# Side-chain changes in a nanobody modelled against the cyclin-dependent kinases regulatory subunit

A histidine on a β-strand, set among tyrosines and aliphatic side chains, marked the site studied on the eukaryotic cyclin-dependent kinases regulatory subunit. Loops bearing aromatic and acidic residues completed the surface. All structures and outcomes were computed, with each effect judged from a predicted interface and nothing measured in the laboratory.

Target sequence: MSARQIYYSDKYFDEDFEYRHVMLPKDIAKMVPKNHLMSEAEWRSIGVQQSHGWIHYMKHEPEPHILLFRRKVTGQ

Starting nanobody: QLQLVESGGGLVQAGGSLRLSCTASGSTFLMGWFRQGPGKEREFVAYIIVFVGSTYYADSVKGRFTISRDNAKNTLYLQMNSLKSEDTAVYYCAAKPSFSNLEYVWGKGTRVTVSS

Modelled complex:
């Protein structure tokens, strides 16, 4: 029901990683664990749809509905 | 409303150095520098991912330019060394103020002229 409401940012980079953030609607954001960063299985289970290799690497405490993802730059 | 104020532009001889500054009036998650040379489109120079502190550079400036940020002053810097005539441009500070606002906010620009 809420998959359309999940927002996926454009990518940004540093030398080693590509980055993306995902913004969750309120009903999905309540399902985010408060005590650990999510595994791939966990963030897929709440409806996030993206290719493999993305790591939920950090919490943005002021806006916990925002998931911060990175993965190593491929093809380099 | 986020405001960006640049300074430090000027005229410099090739091989010389300049340091640009940009002070932000509020929070940002990404800050960077773009430039627009005569008759060209605006192009990426460098940015810093504020919450990670890591940096990214265009190939044309790698090894010559260094971006840094003073968190206490909310000020972004661009140290430009070994300047070339092709670095002549108006340099713009740019920032993304929040994760939900993906469009850059732009400064008014500061002119850098590199003479041969």

Numbering ran sequentially along each chain, without an antibody scheme. In the starting model, binder F99 lay against target H21, H60, I66 and L68, and its backbone hydrogen-bonded to H21. Binder F29, L30, I49 and F51 gathered around target Y12, while binder Y47, S54 and Y56 met the loop carrying target F13 and D14. Each variant was built on, and compared with, the best design so far, called the template.

(1) L30V with F99L was predicted to diminish binding. In the template, binder L30 had rested on target Y12, and F99 had covered the patch formed by target H21, H60, I66 and L68. Both replacements were smaller, which may have thinned the nonpolar contact, but the variant could not be placed reliably on the target.

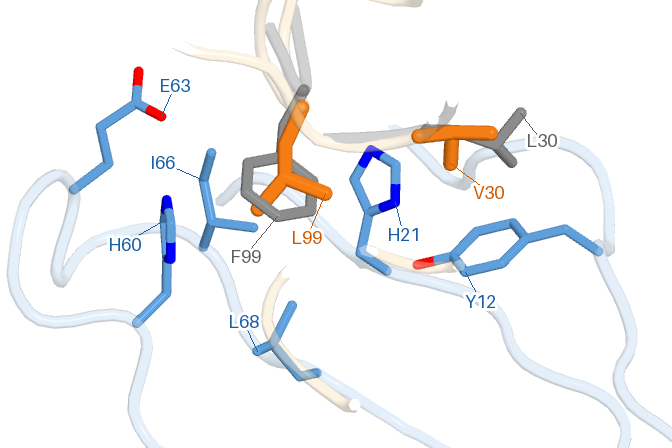
Binder changes F99L and L30V near target Y12, H21, H60, I66 and L68, with old side chains in gray, new ones in orange and target residues in blue. Only one of the repeated predictions is pictured each time, with dashes for its possible hydrogen bonds; the text follows the consensus of the predictions, so the two can differ.

(2) F51I and F99P together were computed to be unfavorable. The pair removed one ring from target Y12 and L68 and another from the target H21 patch, and no dependable binding mode emerged. Proline restricts the backbone and lacks an amide hydrogen, so it may also have disturbed the hydrogen bond to target H21.

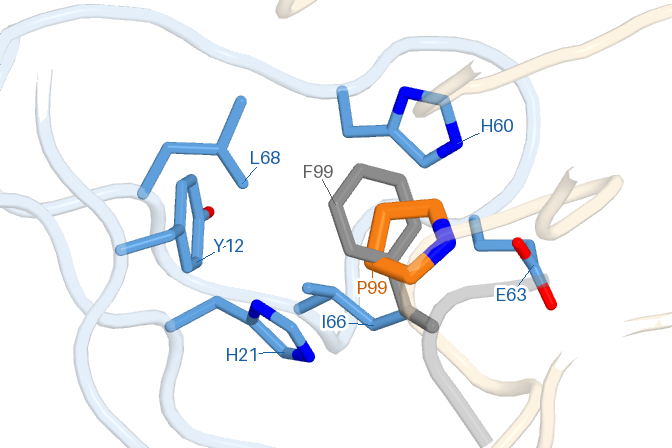
Binder F99P with target Y12, H21, H60, E63, I66 and L68.

(3) The variant carrying Y56R and F99Y came out ahead in the prediction and became the template. The nanobody shifted: R56 kept neither of the tyrosine's contacts with target F13 and D14, and Y99 lay on target M23, away from the H21 patch. Binder F51 reached target H21 and H60, and binder S27 hydrogen-bonded to target E63, while binder L30, S100 and L102 lost contacts. The gain may have reflected this rearrangement, or arginine's positive charge near an acidic loop.

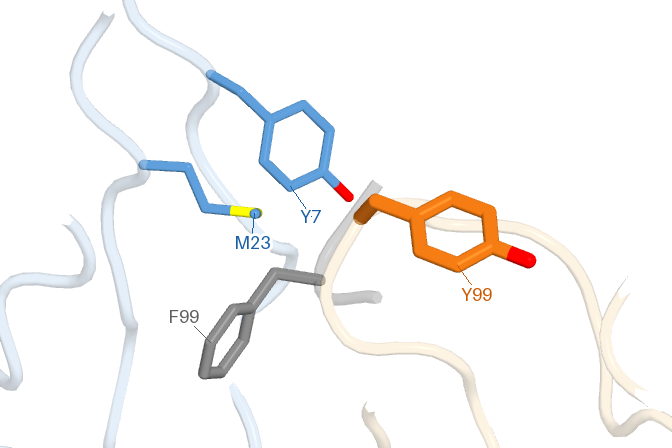
Binder F99Y beside target Y7 and M23, with the old binder laid onto the new pose.

(4) Y99T combined with N101D was predicted to be deleterious. Binder T99 still touched target M23, and D101 retained the asparagine's hydrogen bonds to target Y7 and the D10 backbone. However, it no longer packed against Y7 and brought a negative charge close to that of target D10. Repulsion was a plausible cause, although the smaller side chain at 99 may have contributed.

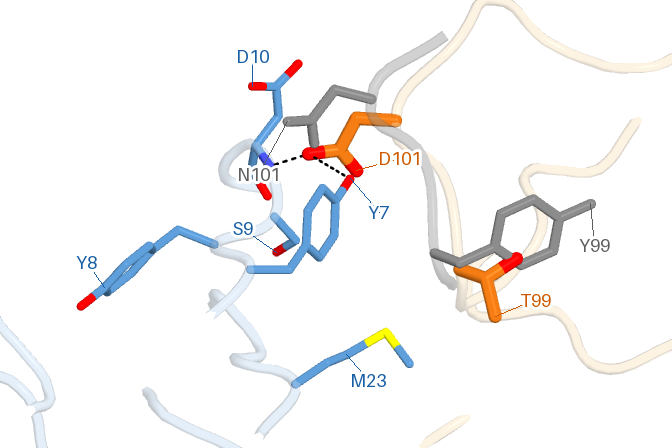
Binder N101D and Y99T with target Y7, S9, D10 and M23.

(5) I49V and N101K were predicted to diminish binding sharply. Binder I49 had contacted target Y12, D14 and Y19, and N101 had hydrogen-bonded to target Y7 and the D10 backbone. The variant had no trustworthy placement. Valine's shorter reach and lysine's inability to mimic a compact amide were both possible reasons.

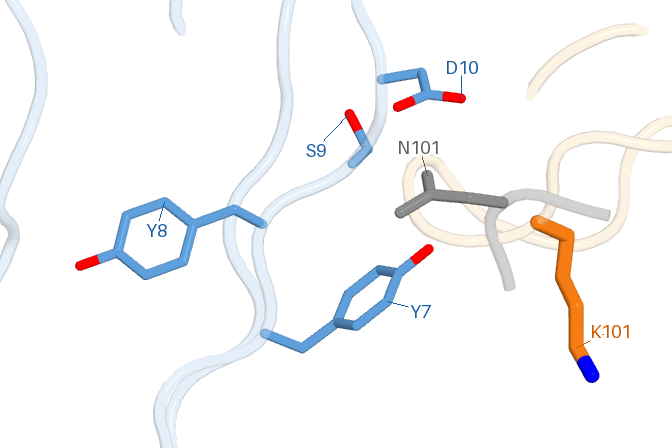
Binder N101K near target Y7, Y8, S9 and D10, with the variant laid onto the earlier design's pose.

(6) With S54T and Y99R, the variant came out far behind in the prediction. The template had a hydrogen bond from binder S54 to target D14 and the Y99 ring against target M23, whereas the variant's position was uncertain. An added methyl group may have crowded the first contact, and a charged side chain may have suited the second poorly.

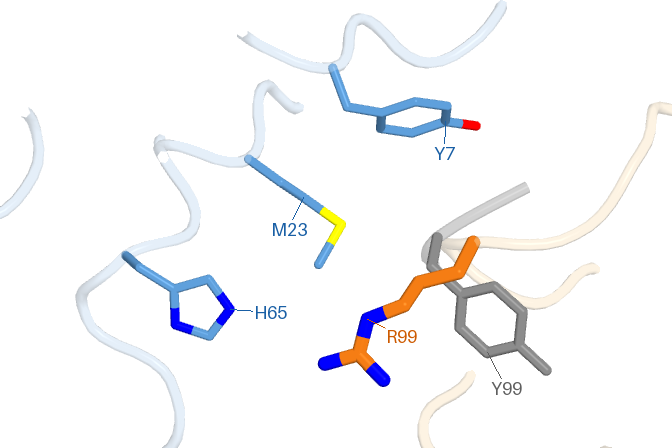
Binder Y99R near target Y7, M23 and H65, with the variant superposed on the earlier design's pose.

(7) Y99W paired with N101K was computed to be unfavorable. In a shifted pose, W99 spread across target H21, M23, H60, I66 and L68 and hydrogen-bonded to H21 and E63, while binder K62 formed a salt bridge with target E15. Against this, K101 only grazed target Y7, binder F51 left target H21 and I66, and binder S27 lost its bond to target E63. The broad tryptophan contact apparently did not make up for these losses and the missing asparagine hydrogen bonds.

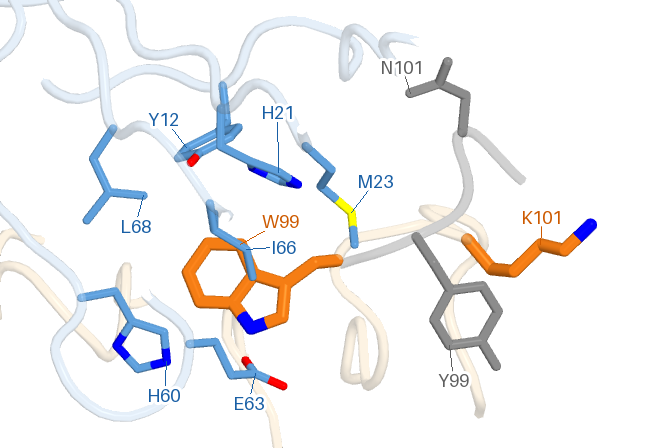
Binder Y99W and N101K with target H21, M23, H60, E63, I66 and L68.

(8) The changes F29I and S98M were predicted to be deleterious. Binder I29 kept the phenylalanine's partners, target Y12 and H21, and M98 added side-chain contact with target H21, H60 and I66. Binder L30 returned to target Y12, but F51 withdrew from target H21 and I66, and S27 from target E63. Methionine may simply have competed with F51 for surface that was already covered.

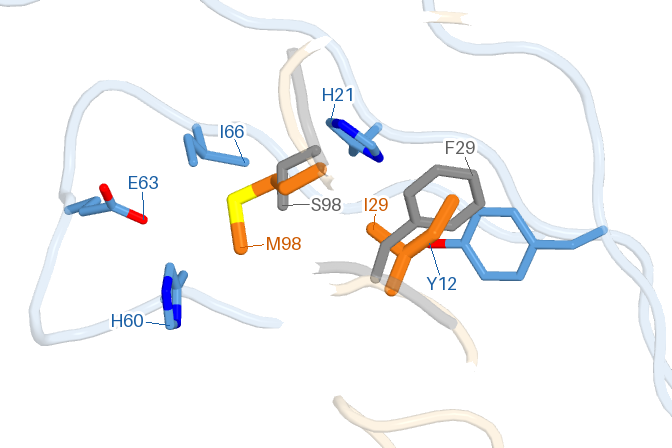
Binder S98M and F29I with target Y12, H21, H60 and I66.

(9) F29V with Y99V was computed to be strongly unfavorable. Binder F29 had lain against target Y12 and H21, and Y99 against target M23. With valine at both positions, the nanobody found no convincing orientation, possibly because the short, branched side chains could not span the distances the rings had.

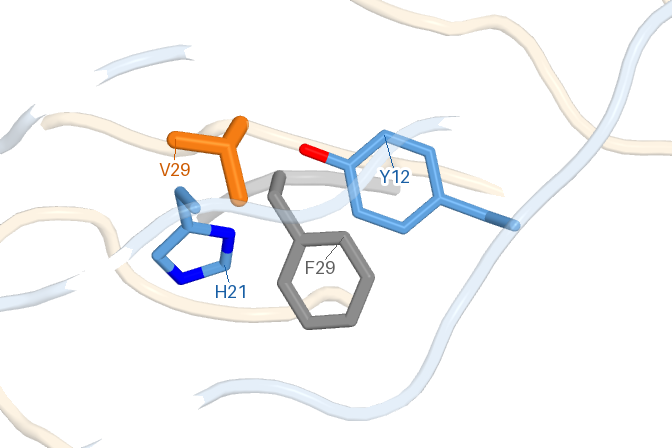
Binder F29V beside target Y12 and H21.

(10) L30P and Y99L left the variant far behind in the prediction. No reliable complex was obtained. Binder L30 had made no consistent target contact in this template, so any harm from proline probably arose through the nanobody's own backbone. Loss of the Y99 ring from target M23 could not be separated from that effect.

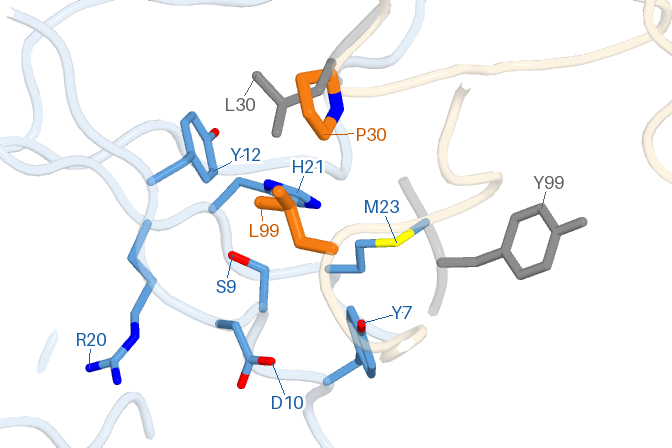
Binder Y99L and L30P near target Y7, Y12, H21 and M23, with the variant laid onto the earlier design's pose.

(11) F29Y together with F51M was predicted to diminish binding. Binder Y29 met target Y12 and H21 as phenylalanine had. M51 held on to target H60 and L68 but gave up H21 and I66, suggesting that a flexible chain covered this patch less well than a ring. A cost from the new hydroxyl at 29 remained possible.

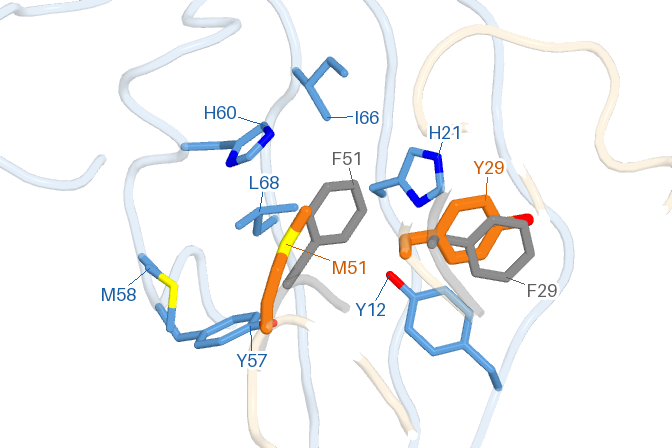
Binder F51M and F29Y with target Y12, H21, H60, I66 and L68.

(12) F29W and Y99L were predicted to boost binding, and both passed into the template. Binder W29 set a larger ring against target Y12 and H21. As the pose shifted, L99 settled on target H21, H60 and I66, with backbone hydrogen bonds to H21 and E63. Binder R56 gained contact with target F13 and binder L102 with target Y7, while F51 left target H21 and H60 and S27 released target E63. Because Y99L had also appeared in variant 10, its accompanying change evidently mattered, whether tryptophan helped, proline hurt, or both.

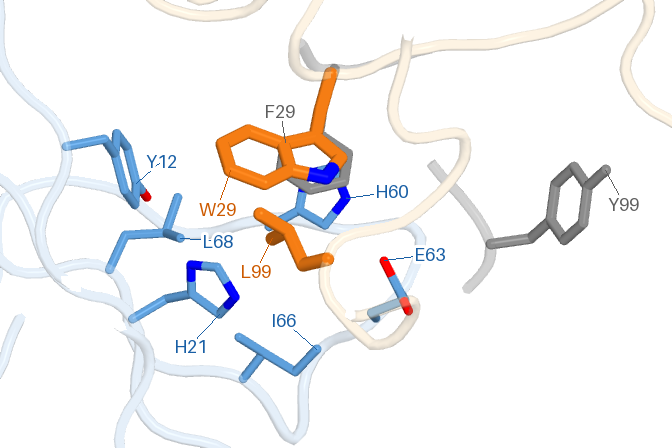
Binder Y99L and F29W with target Y12, H21, H60, E63 and I66, the old binder laid onto the new pose.

(13) The combination of F51T and L99F was predicted to be beneficial and became the template. Binder F99 kept the backbone bonds to target H21 and E63 and extended the leucine's contacts to target L68, previously touched by F51. The small T51 only brushed target M58 and H60, and binder S100 gained a hydrogen bond to target H65. Removing one ring may have made room for the other to cover the whole patch.

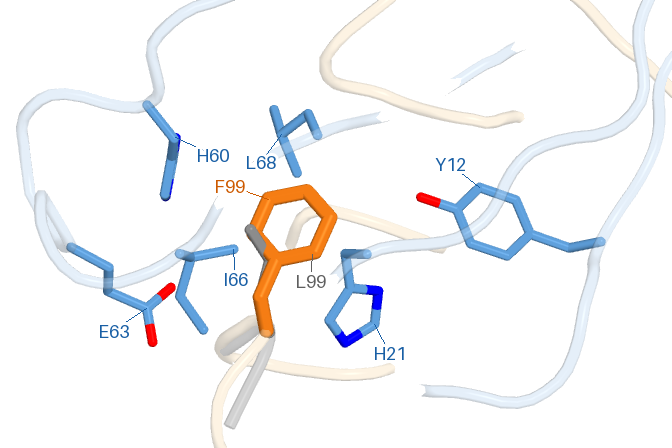
Binder L99F with target H21, H60, E63, I66 and L68.

(14) I49M with F99L was computed to be highly unfavorable. Binder M49 retained target Y12 and Y19 and added D14, and L99 reached the same target residues as phenylalanine. Only the bond from binder S100 to target H65 disappeared, so the contacts did not explain the size of the decline.

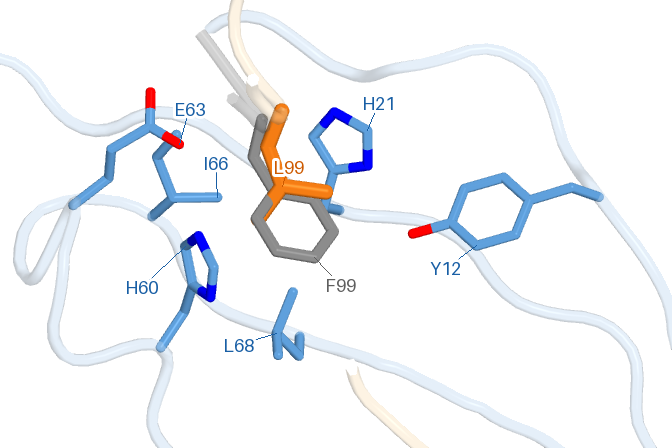
Binder F99L with target H21, H60, E63, I66 and L68.

(15) Y47E and F99H were predicted to diminish binding greatly. Binder Y47 had hydrogen-bonded to the backbone of target F13, and F99 had covered the target H21 patch. The variant could not be positioned with confidence. Glutamate may have been repelled by target D14 and E15, and the more polar histidine may have been a poor match for target I66 and L68.

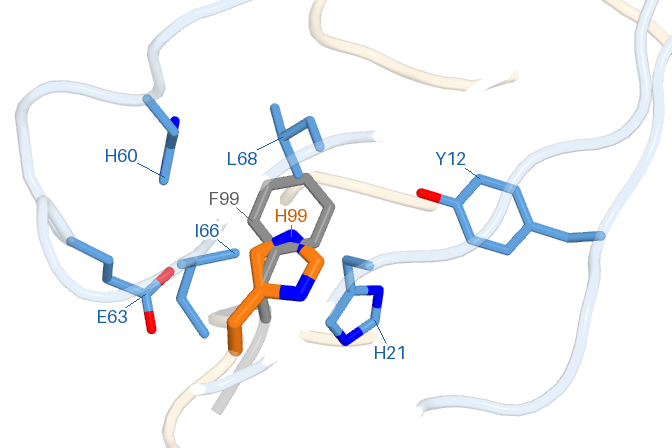
Binder F99H near target H21, H60, I66 and L68, with the variant superposed on the earlier design's pose.

(16) The variant with Y47S and T51V came out far behind in the prediction. Binder V51 made firmer contact with target M58 than threonine had, but S47 had no lasting contact with the target. Serine was presumably too short to reach the target F13 backbone, which made that lost hydrogen bond the likelier explanation.

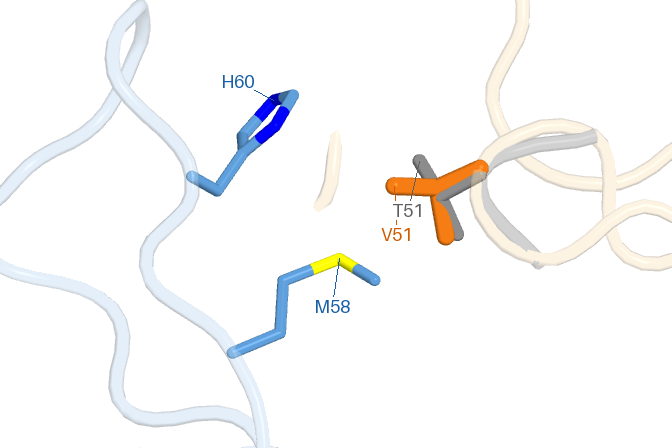
Binder T51V beside target M58 and H60.

(17) Y47I plus L102V was predicted to be strongly deleterious. Binder I47, lacking a hydroxyl, lost the hydrogen bond and merely skimmed target F13, and V102 scarcely reached target Y7. Binder R56 picked up a bond to the target F13 backbone and contact with D14, while S100 let go of target H65. Arginine's new contacts apparently did not compensate for the losses.

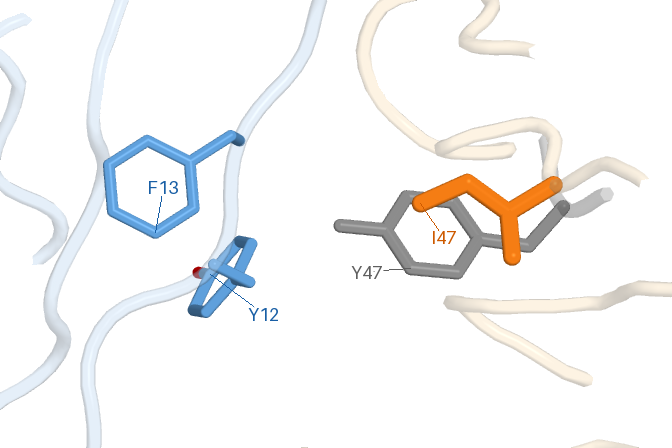
Binder Y47I beside target Y12 and F13.

(18) S54I and R56Y were computed to be very unfavorable. Binder S54 had hydrogen-bonded to target D14, and R56 had leaned on target F13, but the variant gave no credible arrangement. Tyrosine at 56 had been compatible with a bound pose in the starting design, so suspicion fell somewhat more on isoleucine, which offered a carboxylate only nonpolar bulk.

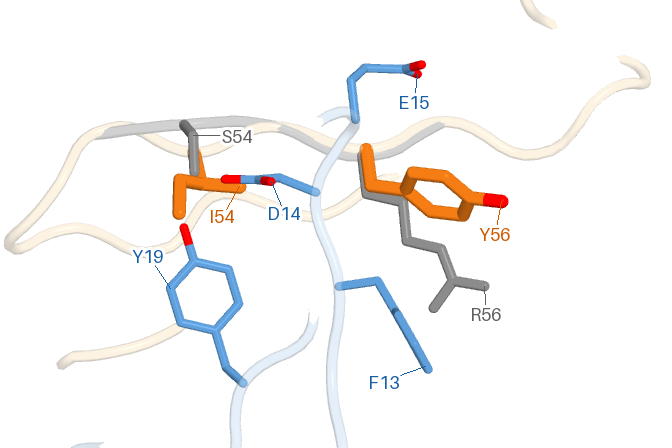
Binder S54I and R56Y near target F13, D14, E15 and Y19, with the variant laid onto the earlier design's pose.

(19) W29M with R56F was predicted to diminish binding severely. The changes removed the indole from target Y12 and H21 and the positive charge from beside target F13, and the nanobody's placement became uncertain. Both a smaller flat contact surface and weaker attraction to the acidic loop may have contributed.

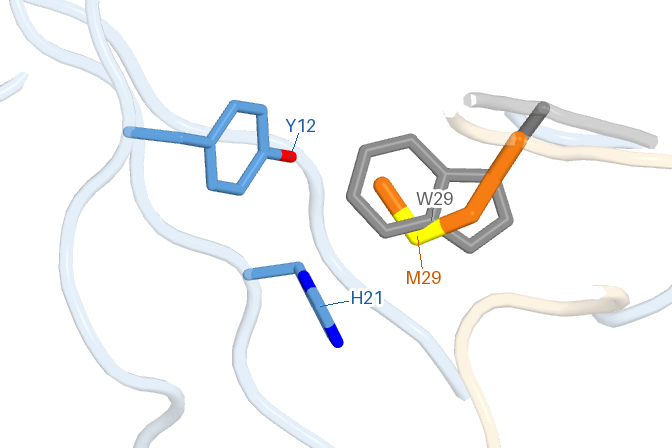
Binder W29M beside target Y12 and H21.

Variant 13 was the best design overall. It differed from the start by F29W, F51T and Y56R, position 99 having returned to phenylalanine by way of tyrosine and leucine. It came out far ahead of the start in the prediction, and its interface was modelled with moderate confidence.

Final nanobody: QLQLVESGGGLVQAGGSLRLSCTASGSTWLMGWFRQGPGKEREFVAYIIVTVGSTRYADSVKGRFTISRDNAKNTLYLQMNSLKSEDTAVYYCAAKPSFSNLEYVWGKGTRVTVSS

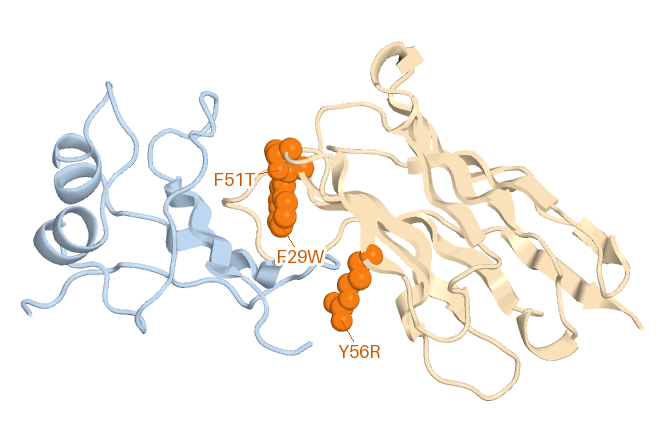
The whole final complex, with the target in pale blue, the binder in pale orange and side chains that differ from the start as orange spheres.

Because changes always came in pairs, the preferences of single positions remained inferences. The predictions favored a binder that met target H21 with two aromatic side chains: tryptophan at 29, which also covered target Y12, and phenylalanine at 99, which lay over target H60, I66 and L68 with its backbone bonded to H21 and E63. Position 99 depended on context, since tyrosine and leucine each featured in an improvement while 51 was phenylalanine. The best combination paired F99 with a small threonine at 51.

Around the target's F13 loop, the predictions favored binder Y47 for its reach to the backbone, a small hydroxyl at 54 for target D14, isoleucine at 49 against target Y12 and Y19, and arginine at 56, with binder K62 pairing with target E15. Binder S100, bonded to target E63 and H65, and binder L102, against target Y7, completed the interface. The predictions disfavored variants that removed the ring at 29 or 47, enlarged the serine at 54, put proline at 30 or 99, or replaced N101 with a charged residue. Added contacts were no guarantee of a predicted gain when existing ones were lost in exchange.